The target was an immunity protein 35 domain-containing protein from Streptomycetaceae, or possibly one domain of it. Its site consisted largely of loops, with contributions from helices and strands, and mixed hydrophobic side chains with charged ones.

The target sequence: MREQDEALQAAAAFLARSQRDTEPPLAIDTELVRESNGLLIVPYNSVQYLASREAREQLLDCWPILVDLERGDVRFGTLEERHLWKNTSA

We began with this helical minibinder of 87 residues: HPSALSAIYMARVKRLVEVFKELGIKLESEKDKEDAFLLAALASGLDSPKEIEKAASKILNKKGSKVPPKELIEAVENFLEELAAER

A model of the two together, with the target as the first chain:
Amino acid sequence: MREQDEALQAAAAFLARSQRDTEPPLAIDTELVRESNGLLIVPYNSVQYLASREAREQLLDCWPILVDLERGDVRFGTLEERHLWKNTSA
Amino acid sequence: HPSALSAIYMARVKRLVEVFKELGIKLESEKDKEDAFLLAALASGLDSPKEIEKAASKILNKKGSKVPPKELIEAVENFLEELAAER
């Protein structure tokens, strides 16, 4: 079993326990999961946005879950950390 | 169901209208509001700075605004930080 699979499961569990009942249903955007600099970058958004890709269904404060691949620590990223997940190549 | 997302969208658009208004940019049509929301969505996601700047410039050109694209993007990013602070 790959190390990434374990990290992704940890991110999914973290998301599930972090979701509030008053929020729309959330899910991981598995197509955009990627590894960088010892972190697994796990984007997430509303289930409806992930199905439709309609911009108006996108939640604007769902910054990626970051999993430290060595230590297993799981947390949400912040906007100040956007250099960790934004595409920077031309 | 979809009604919760519609309410969130409308509240976010209402706030974006005020952000743009403070820069002297009026979002008059529904298309203008959708374009502003798209800019915010690009800024909040994985998209490159080039794609974000292109979207900002398109809005500014359509509205005949002389606001630099960077200034609009910074205002939108400040709005996103406010959202994060509120939950």

Every structure and every effect on binding here was a computational judgment, not a measurement. Each variant was built on the incumbent, the best design so far. Residues are the binder's unless marked as the target's.

## Variant 1: Helices 2 and 4

With F37E/F79V/L80V, computed binding went down sharply, and the complex could not be modelled reliably. F37 had rested against target A55, R56 and L60, while L80 and, marginally, F79 also met that leucine. Adding a charge and shrinking two side chains probably spoiled this hydrophobic cover.

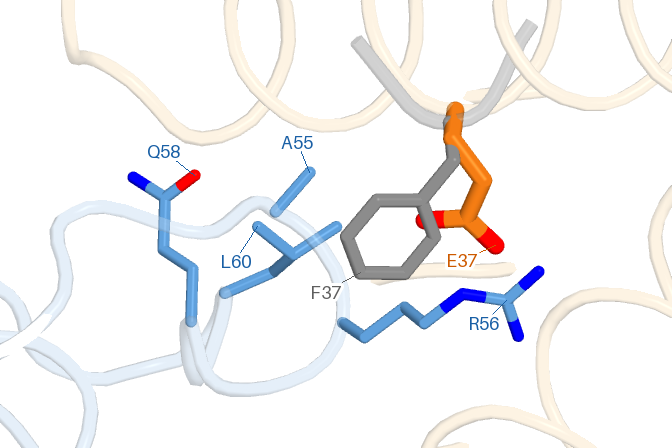
F37E near target A55, R56, Q58 and L60, with the old side chain gray, the new one orange and target residues blue. Each close-up shows one of several predicted models, with close polar atoms joined by dashes; the text goes by what most predictions agree on, which may be fewer bonds.

## Variant 2: Helices 3 and 4

I52T/F79Y/E81G left computed binding about level, so the incumbent stayed. Y79 sat more fully against target L60, whereas G81 gave up most of the contact with target L79. Gains and losses may have cancelled.

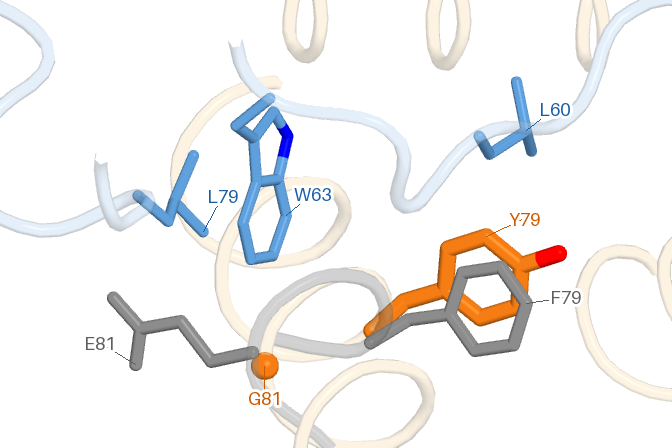
E81G and F79Y beside target L60, W63 and L79.

## Variant 3: Arginine at 5

L5R/R12Y/L83H was predicted to bind more weakly. L5 had nestled among target P24, S46, Q48, E57 and L59, R12 had paired with target D61, and L83 had met target L60. No dependable structure emerged, but arginine plausibly suited the leucine's niche poorly.

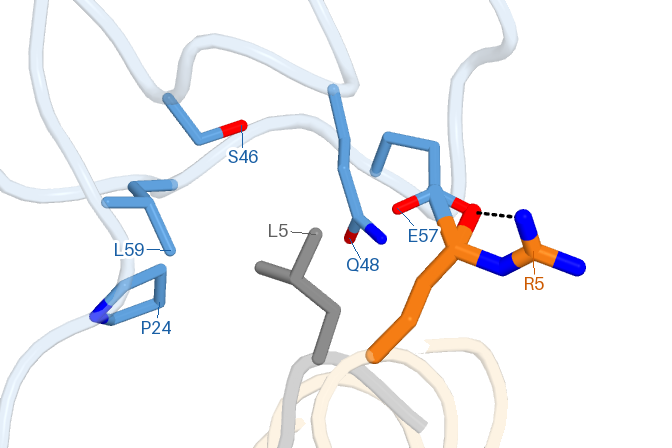
L5R among target P24, S46, Q48, E57 and L59.

## Variant 4: Glutamate at 9

Y9E/L38I/I52W was predicted to be very harmful, and the binder's placement became uncertain. Of the original residues, only Y9 had a substantial contact, lying against target R56. An opposite charge may be no substitute for a ring against that arginine.

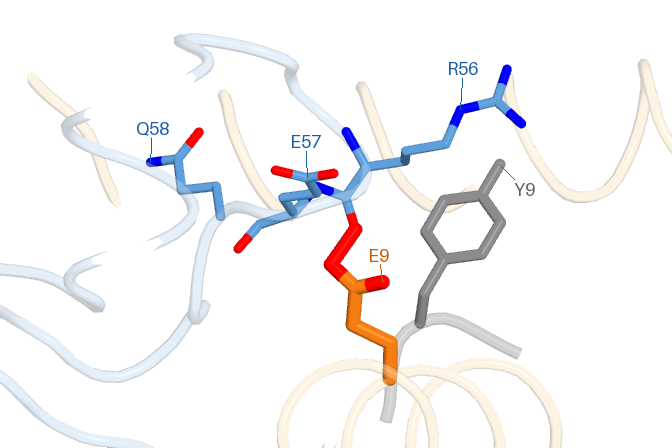
Y9E beside target R56, E57 and Q58.

## Variant 5: Lysine and isoleucine

R12K/L46I brought computed binding down. R12 had formed a salt bridge with target D61, and loop residue L46 had touched target L32 and W85. Both swaps preserved chemical character, and without a trustworthy model the contacts left the drop unexplained.

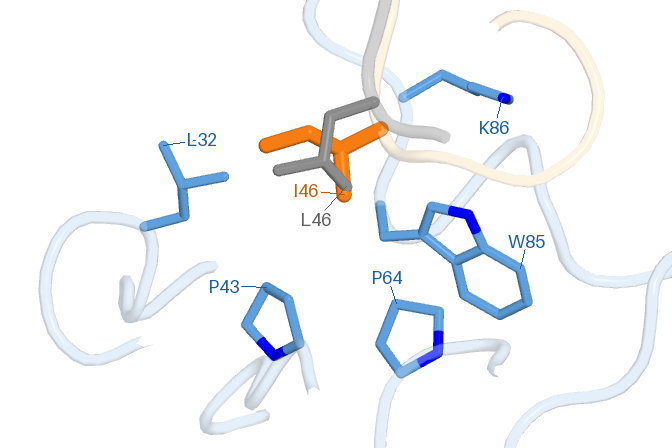
L46I near target L32, P43 and W85.

## Variant 6: The loop and helix 4

L46R/L80D/L83F was predicted to bind far more weakly, with no clear binding arrangement. L80 and L83 had both leaned on target L60. Aspartate beside that greasy side chain was one likely cost, though the other swaps could have contributed.

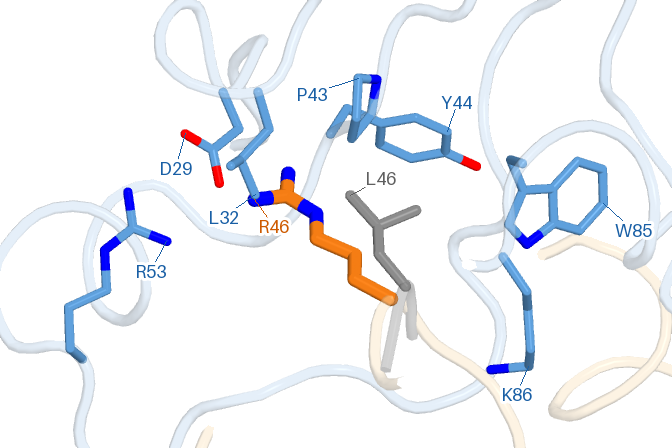
L46R, laid onto the incumbent's pose, near target L32, P43 and W85.

## Variant 7: Neighbouring tryptophans

For F37Q/G45W/L46W, computed binding fell, and the new contacts could not be trusted. The swaps removed the ring against target A55, R56 and L60. They also may have crowded the loop whose backbone had hydrogen-bonded to target K86 and N87.

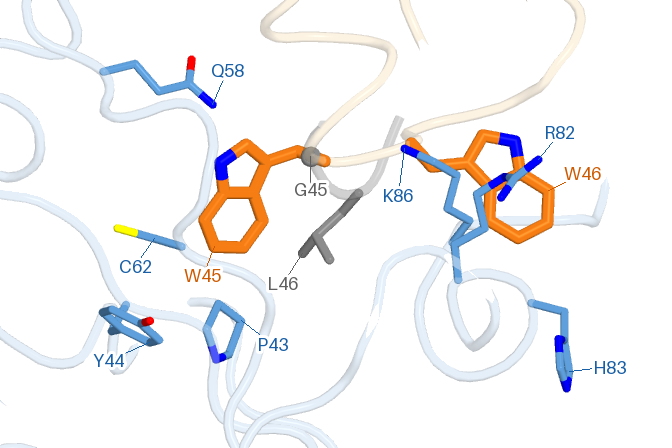
L46W and G45W, laid onto the incumbent's pose, near target P43, R82 and K86.

## Variant 8: Moving a charge

I52E/E77Q/F79Y was predicted to be harmless but no advance, and was not kept. E52 gained a salt bridge to target K86, Q77 lost one to target R82, and Y79 settled against target L60. One ion pair perhaps compensated for the other.

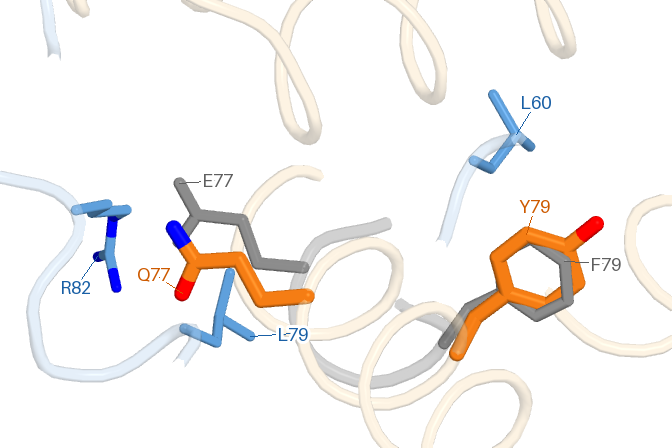
E77Q and F79Y with target L60, L79 and R82.

## Variant 9: Across three helices

R12N/F37Y/E77D was predicted to bind more tightly and became the incumbent. Y37 retained the ring's contacts, and its hydroxyl added a hydrogen bond to the backbone of target Q58. N12 traded the salt bridge with target D61 for contact with target L60, while D77 still paired with target R82. The new hydrogen bond was an attractive explanation, but no variant isolated it.

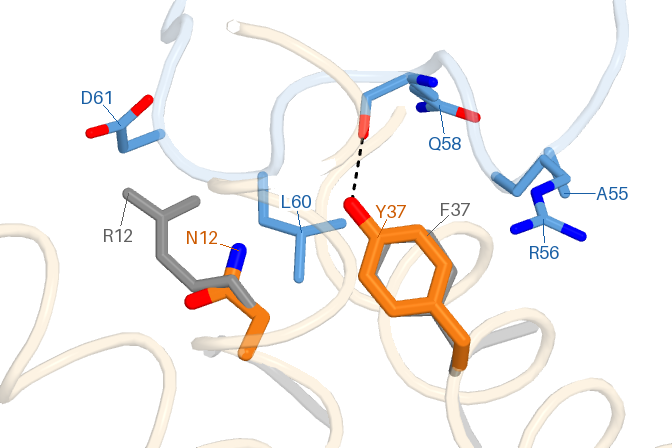
F37Y and R12N with target R56, Q58, L60 and D61.

## Variant 10: The approach to helix 3

With D47A/P49N, computed binding went up, and both swaps were carried forward. Where proline had only grazed target N87, N49 hydrogen-bonded to target K86; position 47 stayed peripheral. However, the backbones of L42, A43 and G45 let go of that lysine, so the contacts did not readily explain the gain.

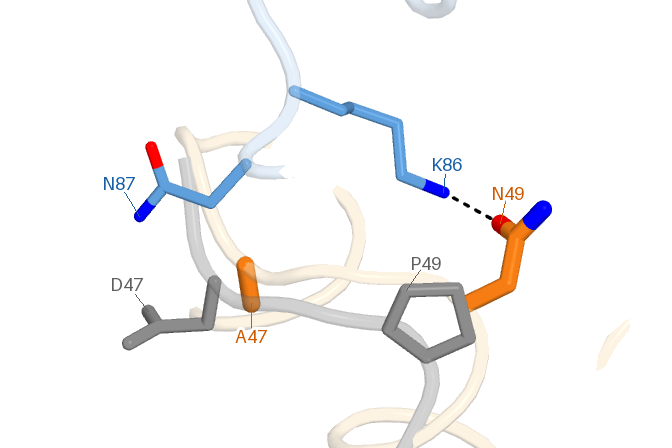
D47A and P49N beside target K86 and N87.

## Variant 11: Positions 44, 46 and 79

S44A/L46E/F79L was predicted to be helpful and took over as incumbent. A44 touched target W63 as well as L60, a hydrophobic pair that plausibly preferred alanine to serine. Backbone bonds from A43 and G45 to target K86 returned. E46 released target P43 and W85 but kept target L32 and the backbone bond to target N87, while L79 left the interface.

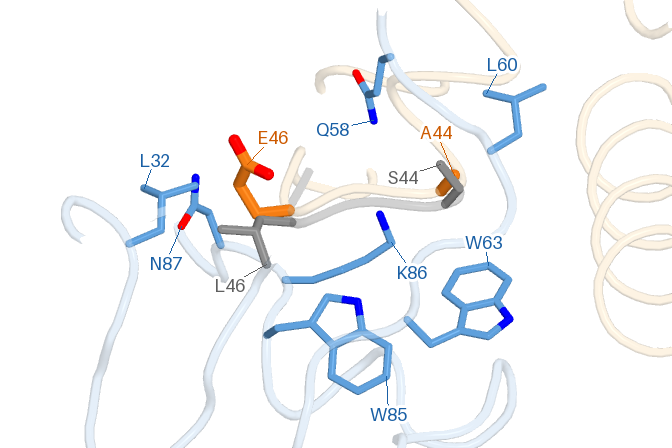
L46E and S44A with target L32, L60, W63, W85 and N87.

## Variant 12: Proline and tyrosine

A4P/E46Y lowered computed binding. P4 lost alanine's contact with target P24. Y46 reached further, to target P43, P64 and W85, but lacked the backbone bond to target N87. The extra packing apparently did not cover the losses.

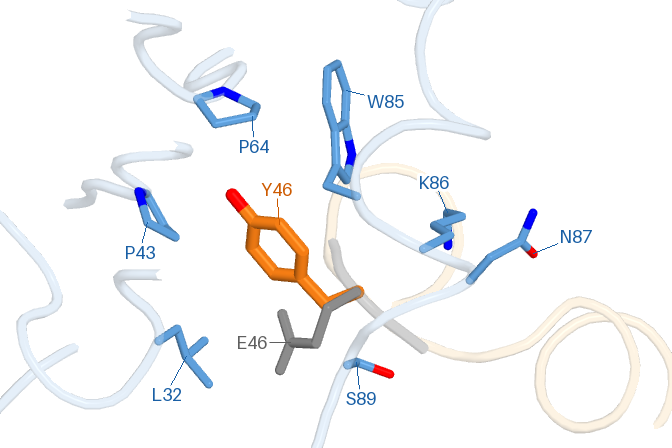
E46Y among target L32, P43, P64, W85 and N87.

## Variant 13: Positions 46, 74 and 80

Computed binding hardly moved with E46Y/E74S/L80V, and the incumbent remained. Y46 picked up target P43 and W85, V80 drew back from target L60 and W63, and the loop shed backbone bonds to target K86 and N87. This tolerance cast suspicion on A4P in variant 12, and suggested that L80V alone had not sunk variant 1.

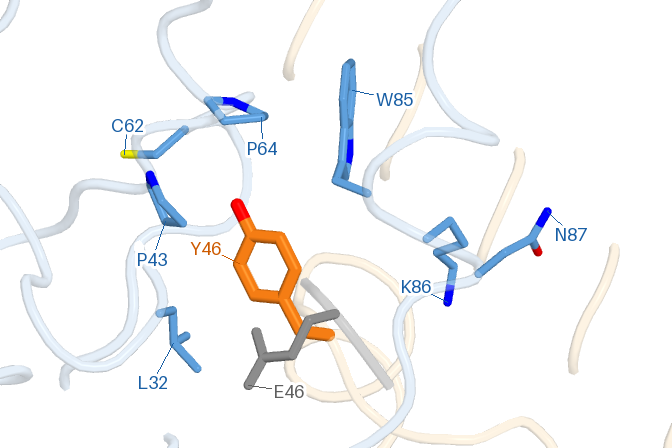
E46Y beside target L32, P43, W85 and K86.

## Variant 14: Lysine, aspartate and glycine

A44K/A47D/L80G sent computed binding steeply down. Although K44 hydrogen-bonded to the backbone of target C62, it lost target W63. G80 scarcely reached target L60 and W63, and D47 lost a backbone bond to target K86. Stripping the hydrophobic patch while putting a charge beside it was the likely problem.

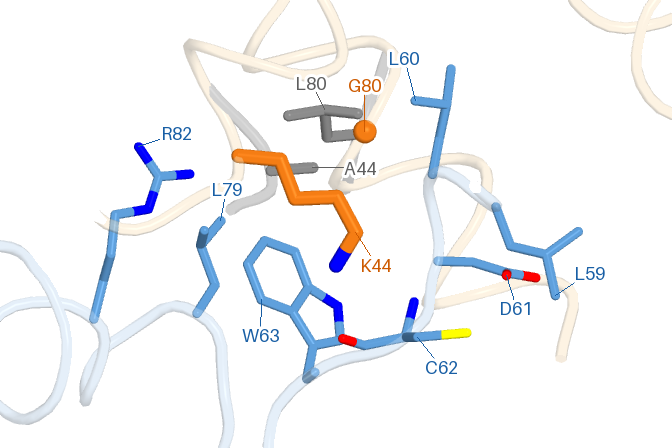
A44K and L80G around target L60, D61, C62 and W63.

## Variant 15: Positions 9, 40 and 87

Y9A/A40L/R87P was predicted to bind much more weakly and gave no credible complex. Y9 had covered target R56, and A40 had fitted against target L60. R87 had made a salt bridge to target E23 and hydrogen bonds to target Y44 and the backbone of target D61. Proline cannot supply those bonds, though any of the swaps could have mattered.

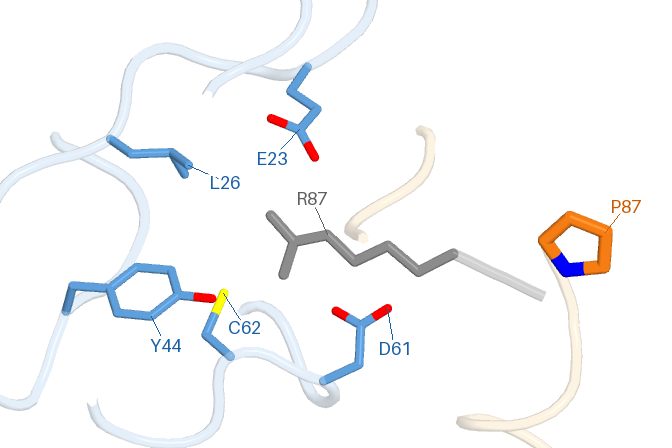
R87P near target E23, Y44 and D61.

## Variant 16: Replacing two alanines

A4P/A43I was predicted to be harmful. P4 merely brushed target P24, and I43 kept its backbone bond to target K86 but lost that to target R82. Nearby, A40, A41 and E46 also lost contacts, hinting that the branched side chain disturbed how this segment sat.

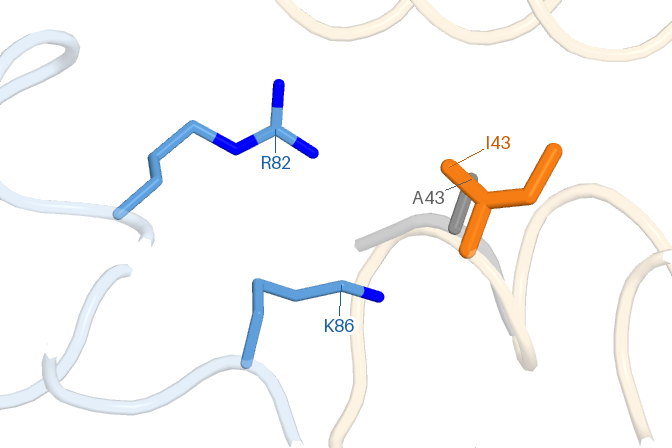
A43I beside target R82 and K86.

## Variant 17: Along helix 1

With L5W/Y9D/N12F, computed binding dropped a long way. W5 held none of leucine's contacts, D9 hardly met target R56, and I8 came off target P24 and L59, although F12 still touched target L60. Helix 1 seemed to have lost much of its footing.

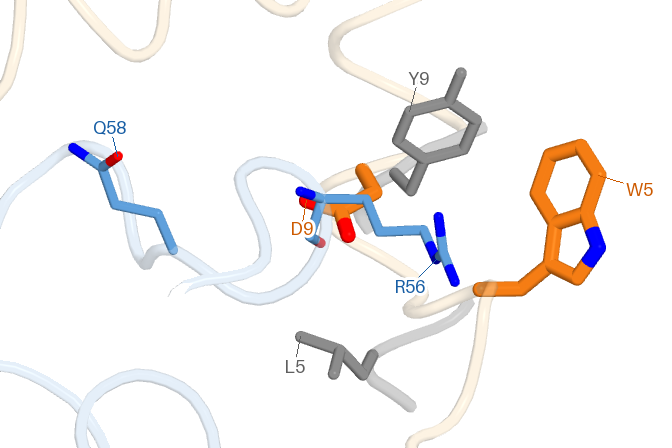
L5W and Y9D near target R56 and Q58, with the old binder laid onto the new pose.

## The resulting design

The best design was variant 11, predicted to bind far more tightly than the start. It carried R12N/F37Y/S44A/L46E/D47A/P49N/E77D/F79L.

Its sequence: HPSALSAIYMANVKRLVEVFKELGIKLESEKDKEDAYLLAALAAGEASNKEIEKAASKILNKKGSKVPPKELIEAVDNLLEELAAER

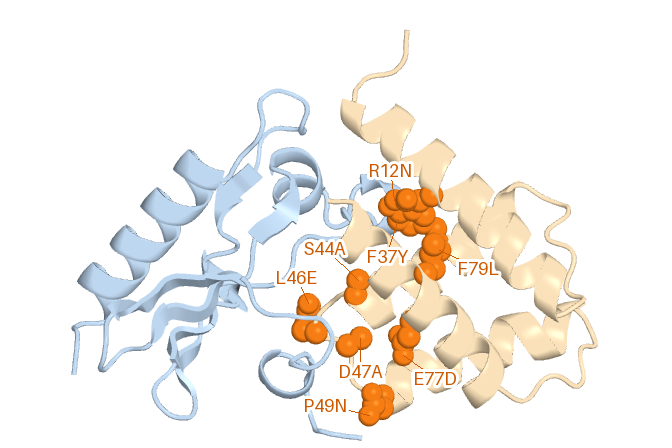
The final complex, with the target pale blue, the binder pale orange and side chains that differ from the start as orange spheres.

So what did this target want? Because swaps came in groups, the preferences at single positions remained inferences. The predictions favored hydrophobic cover for target L60 and W63, from small A40 and A44 together with L80, L83 and A84. They favored leucine at 5 against target P24 and L59, and aromatic rings at 9 and 37 against target R56, with Y37 also bonding to the target backbone.

Around that core, they favored an acid at 77 facing target R82, arginine at 87 reaching target E23, and a loop whose backbone could meet target K86 and N87. Position 79 needed no steady contact, nor position 12 a salt bridge. The predictions argued against proline at 4 or 87, bulk at 5, 40, 43 or 45, acids in place of the rings at 9 and 37, and charge at 44 or 80 beside the target's hydrophobic patch.